# Mutating a minibinder against a Bacteroidota pyrophosphokinase

Our target was 2-amino-4-hydroxy-6-hydroxymethyldihydropteridine pyrophosphokinase from a Bacteroidota bacterium.

Target sequence: MQQDTGIKSFLLVGSNLGNPLAQIDHGYDLVNEECGQIIHRTACHKTEPWGYHNQPVFYNELWTLETDLKPLKLLEKLKNIEVQCGRKPRSKWYARELDIDILFYGQEIVQLTKLMIPHPWHHKRLFSLKLMQEAAPNFSHPIFEKTSKILIESLPKIVH

Starting 64-residue minibinder: QINESDLDPAERKFYNRMKGYAKKNDIDKALEVFYAAMREFGNDDQEKMKRLLKLFRELIKQMQ

In silico complex, binder last:
Amino acid sequence: MQQDTGIKSFLLVGSNLGNPLAQIDHGYDLVNEECGQIIHRTACHKTEPWGYHNQPVFYNELWTLETDLKPLKLLEKLKNIEVQCGRKPRSKWYARELDIDILFYGQEIVQLTKLMIPHPWHHKRLFSLKLMQEAAPNFSHPIFEKTSKILIESLPKIVH
Amino acid sequence: QINESDLDPAERKFYNRMKGYAKKNDIDKALEVFYAAMREFGNDDQEKMKRLLKLFRELIKQMQ
């Protein structure tokens, strides 16, 4: 019996264009085919686009992927999957057919021009922290050595 | 165990910046200094990265 599994990577997945749930499911199948095994996926959550009232609502979920791919190879595969799931050459800042971000790759800290792990905005985004808390409540952030619950408590109170 | 006196001049420069922002309770800017140090030291100096990460964590603990 194999005791060793691949590294657990946590992927934040989102879509707000076309049929977002179908795009997320398509990406799910491709990641399982090309990147490893998704051993857990959260419920899918709606999030409001901040700062742009005319944008469609985002749908987000988080995948726990067991993978043997190293971080740069994983990124390469995920970028190809985003293209396969309907990325279109458009205004690049507002609407996304499918977006797959690497939040964590085990406990590794990666700081490259095209790849930052842990994701540099994760600890500042309530929806991202809530998804991580749902997926892995005991996971300790590699930089802060804090769980998602503690990081949520550290967010500024927002009067919005 | 990491003492501030063990830091070379480059490490001390980044640590003092992180400490300055931590004293202002500005964790985001302290973290950006840590990232700048990682980019400067990179894969060539993993021991400096480990030292600075440990020091960063100690700074944020003191803010609690």
């Amino acid at each position: 019996m194999q005791q060793d599994t691949g590294i657990k990577s946590f992927l934040l997945v989102g879509s707000n264009l076309g049929n977002p749930l179908a795009q997320i499911d398509h990406g799910y199948d491709l990641v399982n085919e090309e990147c490893g095994q998704i051993i857990h996926r959260t419920a899918c959550h709606k999030t409001e686009p901040w700062g742009y009232h005319n944008q469609p609502v985002f749908y987000n979920e988080l995948w726990t992927l067991e993978t043997d791919l190293k971080p740069l190879k994983l990124l390469e595969k995920l970028k190809n999957i985003e293209v396969q799931c309907g990325r279109k050459p458009r205004s690049k800042w507002y609407a996304r057919e499918l977006d797959i971000d690497i939040l964590f790759y085990g406990q590794e800290i990666v700081q490259l021009t095209k790849l930052m792990i842990p994701h540099p905005w994760h600890h500042k985004r309530l929806f991202s922290l809530k998804l991580m808390q749902e997926a892995a409540p005991n996971f300790s952030h590699p930089i802060f050595e804090k769980t998602s619950k503690i990081l949520i408590e550290s967010l500024p109170k927002i009067v919005h | 165990q990491i003492n501030e006196s063990d830091l070379d001049p480059a490490e001390r420069k980044f640590y003092n910046r992180m400490k300055g922002y931590a004293k202002k309770n500005d964790i985001d800017k302290a973290l950006e200094v840590f990232y700048a140090a990682m980019r400067e030291f990179g894969n060539d100096d993993q021991e400096k990265m480990k030292r600075l990460l440990k020091l960063f964590r100690e700074l944020i603990k003191q803010m609690q």

Every structure and outcome here was predicted by computer, and none was measured.

## Round 1: R51T

Let's begin on the binder's third helix, where R51T replaced an arginine that had no lasting contact with the target. Relative to the parent, meaning the best design so far, the variant was predicted to bind about the same. The threonine made no steady contact either, so the interface probably took little notice. The starting design remained the parent.

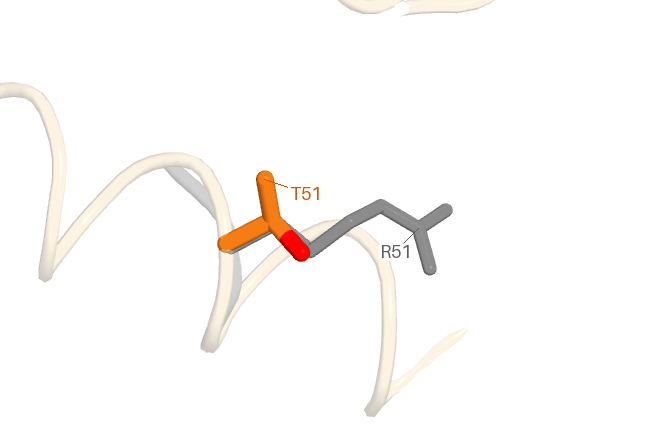
R51T, with the old side chain in gray and the new one in orange; target residues, otherwise blue, are too distant to be drawn. Here and below, any dashes link polar atoms that lie close in one sampled model; the text goes by what most predictions agree on, which may be fewer bonds.

## Round 2: R57Q

Further along that helix, R57Q changed an arginine that hydrogen-bonded to the backbone of the target's P142 and I143, and both packed against and formed a salt bridge with its E145. Carrying R57Q, the binder was expected to attach about as firmly, and the parent stayed.

Glutamine gave up the salt bridge but kept the hydrogen bonds and packing. Its amide can donate hydrogen bonds without a charge, which suggested that the charge was dispensable.

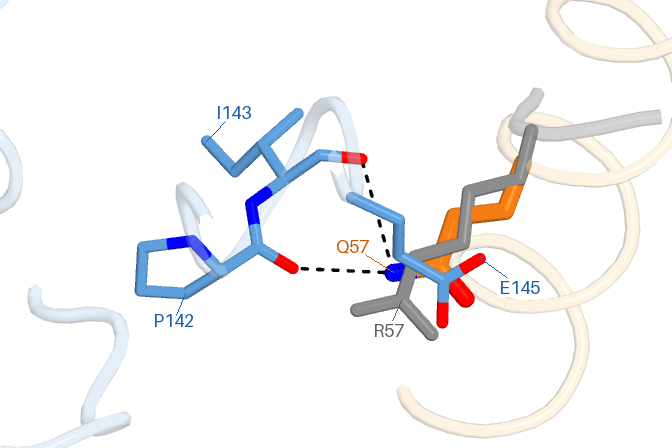
R57Q beside the target's P142, I143 and E145.

## Round 3: Y35I

Now to the second helix, where Y35I replaced a tyrosine lying against the target's Q111, M116 and I143. Given this mutation, the binder was predicted to bind worse, and it was dropped.

The variant had no reliable bound arrangement, leaving no new contacts to inspect. Isoleucine branches right next to the backbone, and that shape may have suited this helical position poorly.

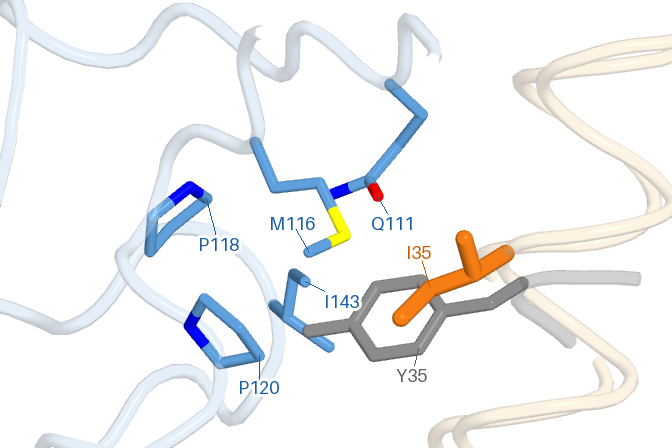
Y35I with the target's Q111, M116, P118, P120 and I143.

## Round 4: L31I

One turn earlier, L31I changed a leucine that rested on the target's I143. Introducing it lowered the predicted affinity, so L31 stayed.

Again the binder could not be placed with confidence. Leucine and isoleucine are equal in size and both hydrophobic, so the likely difficulty was where the side chain branched.

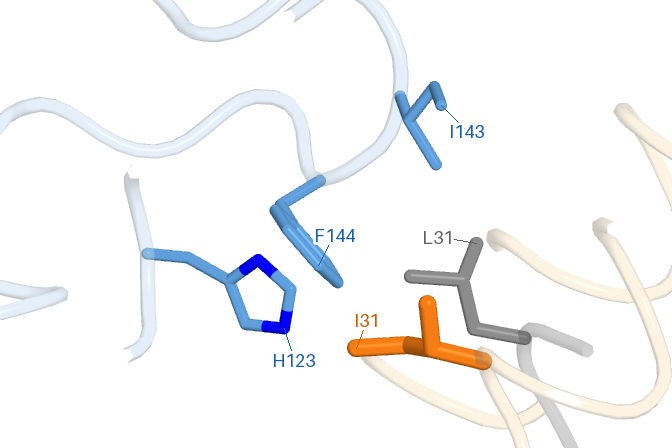
L31I near the target's H123, I143 and F144.

## Round 5: Y35L and Q64M

Here Y35L and Q64M came together. The tyrosine had touched the target's Q111, M116 and I143, while the glutamine, at the binder's very end, only grazed the target's K146. The result for predicted binding was a gain, and the double mutant became the parent.

The new L35 touched just the target's Q111, and M64 settled against the target's F144 and S154. A flexible, nonpolar methionine is a plausible partner for an aromatic ring, but this round alone could not assign the credit to either mutation.

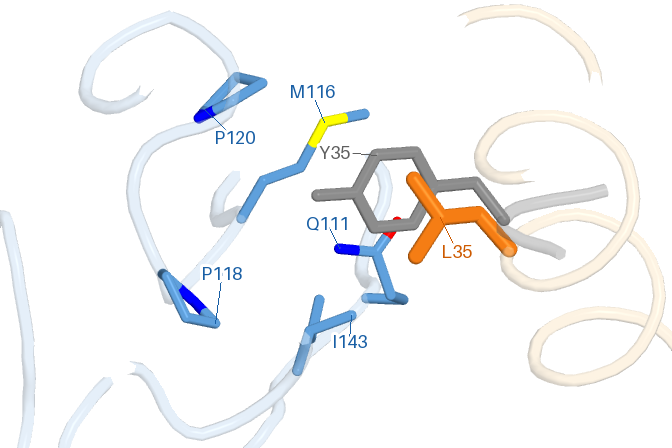
Y35L with the target's Q111, M116, P118, P120 and I143.

## Round 6: I60L

I60L changed a third-helix isoleucine that leaned on the target's F144. The modelled interface came out worse than the parent's, and I60 was retained.

Leucine still reached the target's F144, but the binder's M64 no longer did. Perhaps the two side chains had to fit around that ring together, so that reshaping one displaced the other.

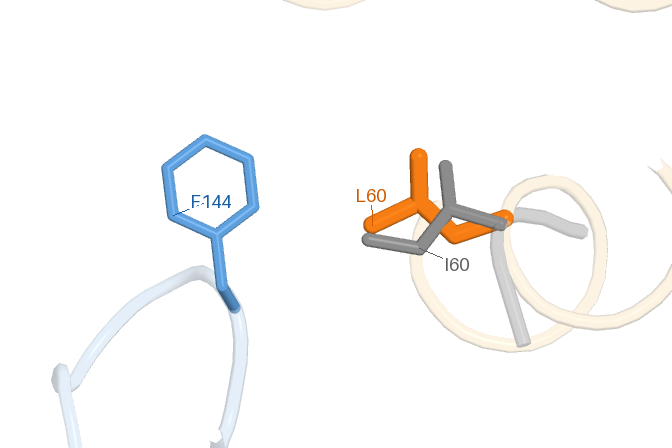
I60L beside the target's F144.

## Round 7: N43Q

N43Q lengthened a binder loop residue that had no persistent contact with the target. Relative to the parent, predicted binding was about the same, and the mutation was not kept. Glutamine also stayed clear of the target, so trading one amide for another presumably changed little.

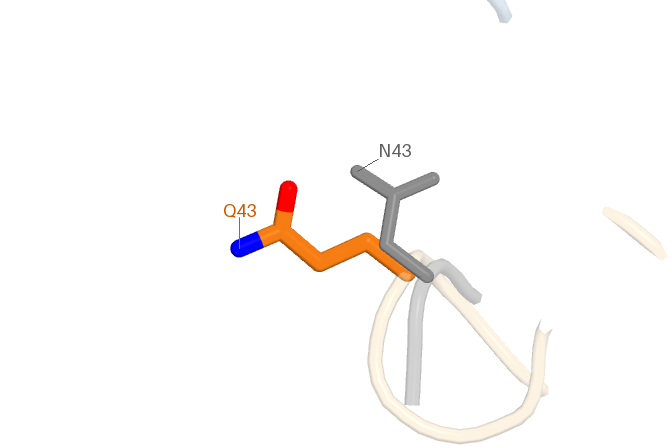
N43Q, with no target residue near enough to be drawn.

## Round 8: M49K

M49K put a charge on the third helix, replacing a methionine with no steady target contact. Carrying it, the binder was expected to attach more firmly, and this became the parent.

The lysine itself made no steady contact, and the changes appeared elsewhere. The binder's F34 and L53 picked up the target's I109 as M38 let go of it, and the binder's M64 reached the target's K146. The helices may have settled a little differently, although the contacts did not explain how lysine would cause that.

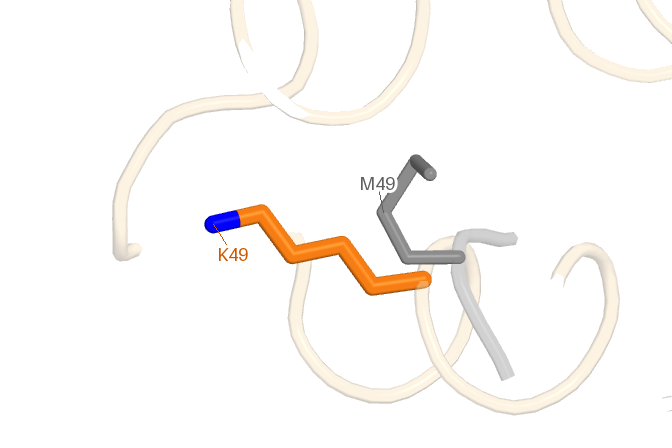
M49K, with no target residue close enough to appear.

## Round 9: R57L

R57L took us back to the arginine that bonded to the backbone of the target's P142 and I143 and paired with its E145. Given leucine there, the binder was predicted to bind far worse, and the parent stood.

No trustworthy pose emerged. Remember, though, that glutamine had been tolerated without a charge. Leucine's side chain cannot donate hydrogen bonds, which pointed to the bonds with the target's backbone as the important feature.

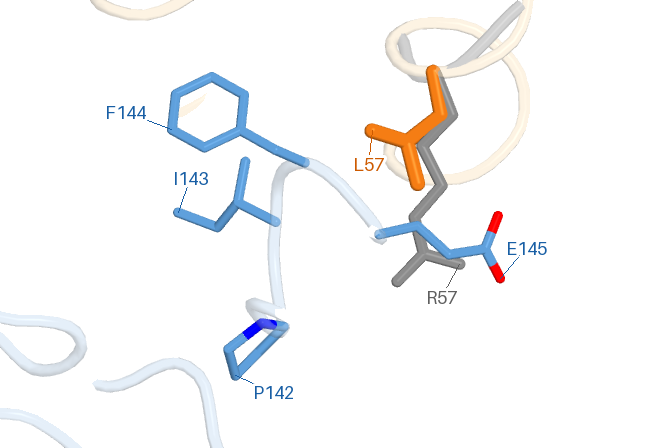
R57L, laid onto the parent's pose, with the target's P142, I143, F144 and E145.

## Round 10: R57Q and M64Q

Next, R57Q was paired with M64Q. The arginine had engaged the target's P142, I143 and E145, and the methionine had lain against its F144 and K146. Introducing the pair lowered the computed affinity, and neither was carried forward.

Q57 kept the backbone hydrogen bonds and packing but not the salt bridge. Q64 found no steady partner, and the binder's L53 lost the target's I143. Round 2 made M64Q the likelier cause, although the parent had changed since then.

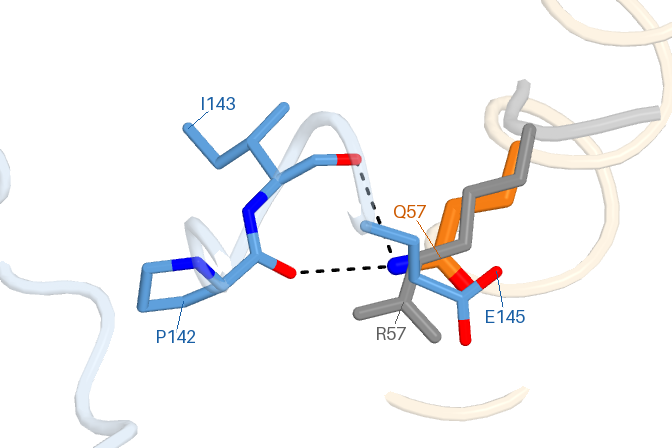
R57Q in the double mutant, with the target's P142, I143 and E145.

## Round 11: D28E and M64E

This round combined D28E with M64E. The aspartate, on the second helix, had formed a salt bridge with the target's K124, while the methionine had touched the target's F144 and K146. For predicted binding, the result was rough parity with the parent, which stayed in place.

E28 kept the salt bridge, packed against that lysine and added a hydrogen bond to the target's H123. E64 formed a salt bridge with the target's K146, but neither it nor the binder's I60 now packed against the target's F144. A gain at one site may have cancelled a loss at the other.

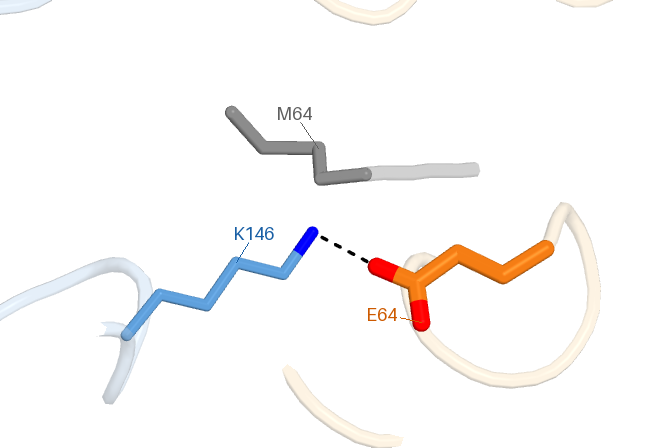
M64E beside the target's K146, with the parent laid onto the new pose.

## Round 12: R57Q

R57Q then came alone, again replacing the arginine that held the target's P142, I143 and E145. The modelled interface was about as good as the parent's, and R57 stayed.

Glutamine once more preserved the hydrogen bonds and packing without the salt bridge, while the binder's M64 slipped off the target's K146. Now compare round 10, which differed from this variant only by M64Q. That comparison suggested that losing the methionine had caused the earlier setback.

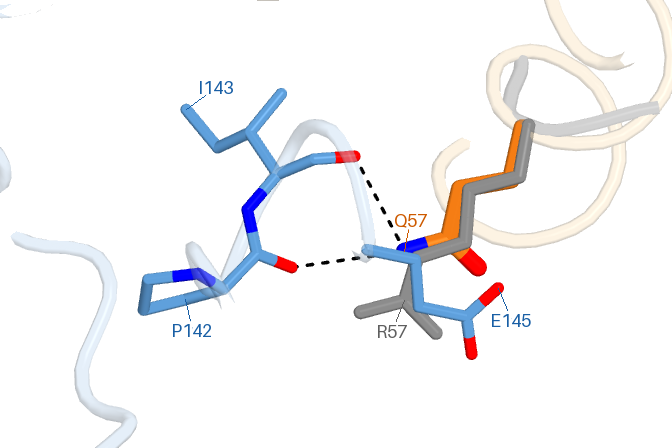
R57Q alone, with the target's P142, I143 and E145.

## Round 13: L35F

L35F placed an aromatic ring where leucine had touched the target's Q111. Relative to the parent, the variant was predicted to bind worse, so L35 stayed.

Phenylalanine reached both Q111 and I143 on the target, but the binder's neighbouring F34 lost the target's I109. The ring may have made room for itself at its neighbour's expense. Notice that an added contact at the mutated site did not guarantee a better prediction.

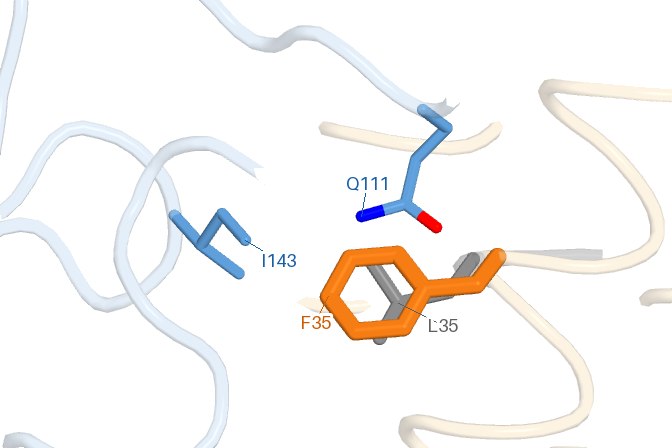
L35F with the target's Q111 and I143.

## Round 14: D28W

D28W exchanged the aspartate paired with the target's K124 for tryptophan. Carrying it, the binder was expected to attach far less firmly, and the mutation was discarded.

The pose shifted. Tryptophan lay against the target's R125, L129, F144 and L155, and the binder's E32 gained a salt bridge with that R125. But the link to the target's K124 was gone, and the binder's F34, R39 and M64 lost their respective holds on the target's I109, Q111 and F144. Accommodating the bulky ring apparently cost more across the interface than it returned.

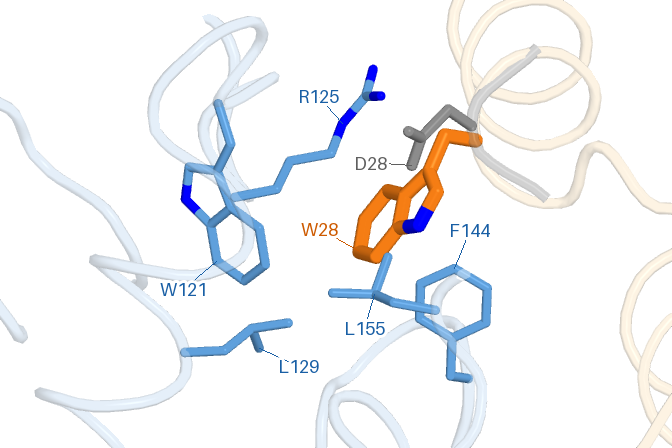
D28W with the target's W121, R125, L129, F144 and L155, with the parent laid onto the new pose.

## Round 15: R39Y and R57F

R39Y and R57F turned two arginines into aromatics. R39, on the second helix, had packed against and hydrogen-bonded to the target's Q111, and R57 had held the target's P142, I143 and E145. Given both mutations, the binder was predicted to bind far worse, and neither survived.

There was no dependable pose to examine. Phenylalanine, like leucine, could not supply the hydrogen bonds at position 57, which fitted round 9, but R39Y's share of the loss remained unknown.

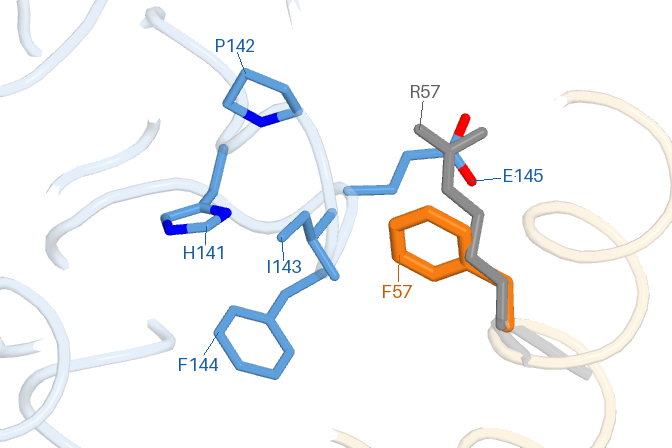
R57F, laid onto the parent's pose, with the target's H141, P142, I143, F144 and E145.

## Round 16: D28E

D28E, now by itself, added one carbon to the side chain that paired with the target's K124. Introducing it raised the predicted affinity, and the variant became the parent.

Glutamate kept the salt bridge, hydrogen-bonded to the target's H123 and packed against its H123, K124 and I158, although the binder's M64 lost the target's K146. The extra reach probably let the same charge sit more snugly. This also suggested that M64E had masked a benefit in round 11.

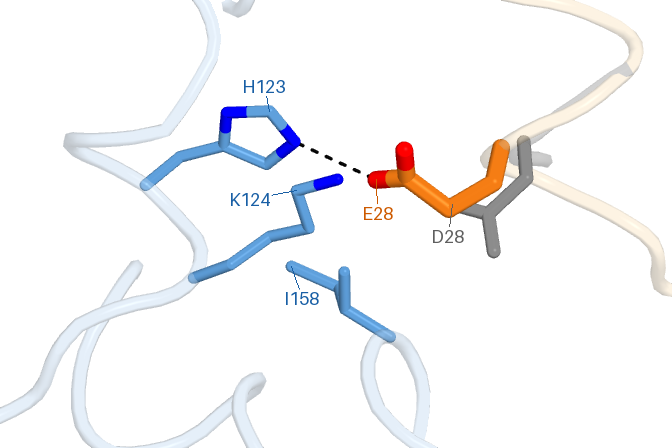
D28E with the target's H123, K124 and I158.

## Round 17: E28Y

E28Y replaced that glutamate, with its contacts to the target's H123, K124 and I158, by tyrosine. The result for predicted binding was a large loss, and E28 stayed.

Tyrosine still lay against the target's H123 and I158, but the salt bridge and hydrogen bond disappeared. Packing alone seemed a poor substitute for a well-placed negative charge.

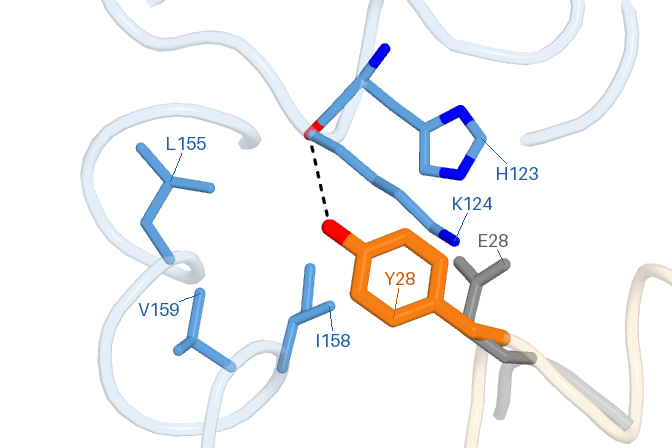
E28Y among the target's H123, K124, L155, I158 and V159.

## Round 18: E28A

E28A trimmed the same glutamate, the partner of the target's H123, K124 and I158, to a methyl group. The modelled interface was far worse than the parent's, and the mutation was set aside.

Alanine only brushed the target's I158 and H160, while the binder's I27 gained contact with the target's K157. Small and large uncharged residues had now both fared badly here, so the missing carboxylate was the likeliest common cause.

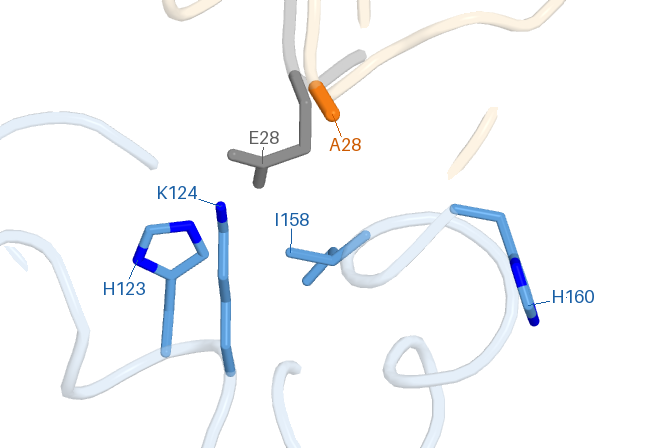
E28A with the target's H123, K124, I158 and H160.

## Round 19: L53I

L53I changed a third-helix leucine that touched the target's I109 and I143. Relative to the parent, it was predicted to bind worse, and L53 was kept.

Isoleucine held on to the target's I143 but lost its I109. Moving the branch toward the backbone probably left the side chain unable to span both.

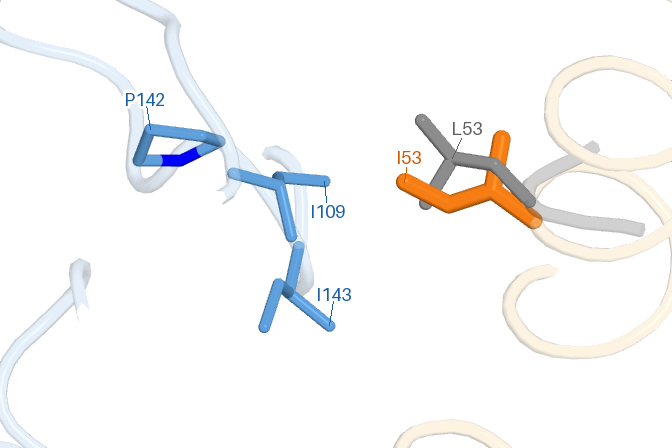
L53I with the target's I109, P142 and I143.

## The final design: D28E, Y35L, M49K and Q64M

The best design overall came from round 16 and carried D28E, Y35L, M49K and Q64M. It was predicted to bind far better than the start, and its interface was modelled with confidence.

Final sequence: QINESDLDPAERKFYNRMKGYAKKNDIEKALEVFLAAMREFGNDDQEKKKRLLKLFRELIKQMM

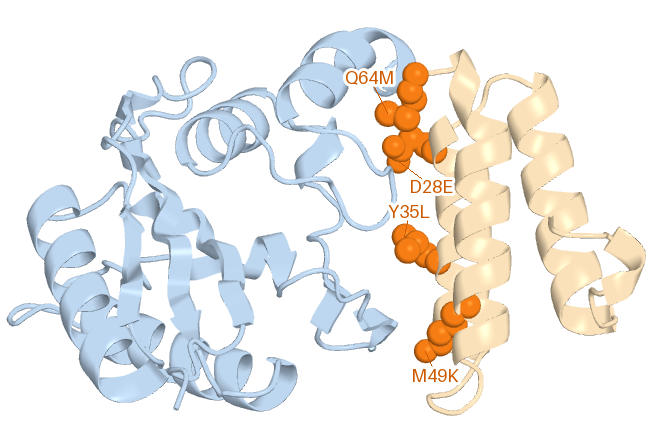
The whole final complex, with the target in pale blue, the binder in pale orange and the side chains that differ from the start as orange spheres.

## What this target wanted from a binder

So what did the predictions favor? First came a nonpolar core around the target's I143 and F144. The binder's L31, F34, L53 and F56 covered the isoleucine, and its F56, I60 and M64 met the phenylalanine. Methionine appeared to suit position 64 better than glutamine or glutamate. Beside this core, the binder's L35, M38 and R39 met the target's Q111, with leucine preferred to phenylalanine at position 35.

Second came two polar anchors. Binder position 28 called for an acid facing the target's K124, preferably glutamate, which also reached the target's H123. Binder position 57 called for a hydrogen-bond donor to the backbone of the target's P142 and I143, and arginine and glutamine served about equally. Away from direct contact, lysine was favored over methionine at binder position 49 for unclear reasons, while the mutations at 43 and 51 made little difference.

As for what to avoid, the largest predicted losses came when either anchor gave way to an aromatic or nonpolar side chain. The predictions also disfavored isoleucine at binder positions 31, 35 and 53, and leucine at 60. Around this core they favored particular shapes, and even a swap between leucine and isoleucine had a cost.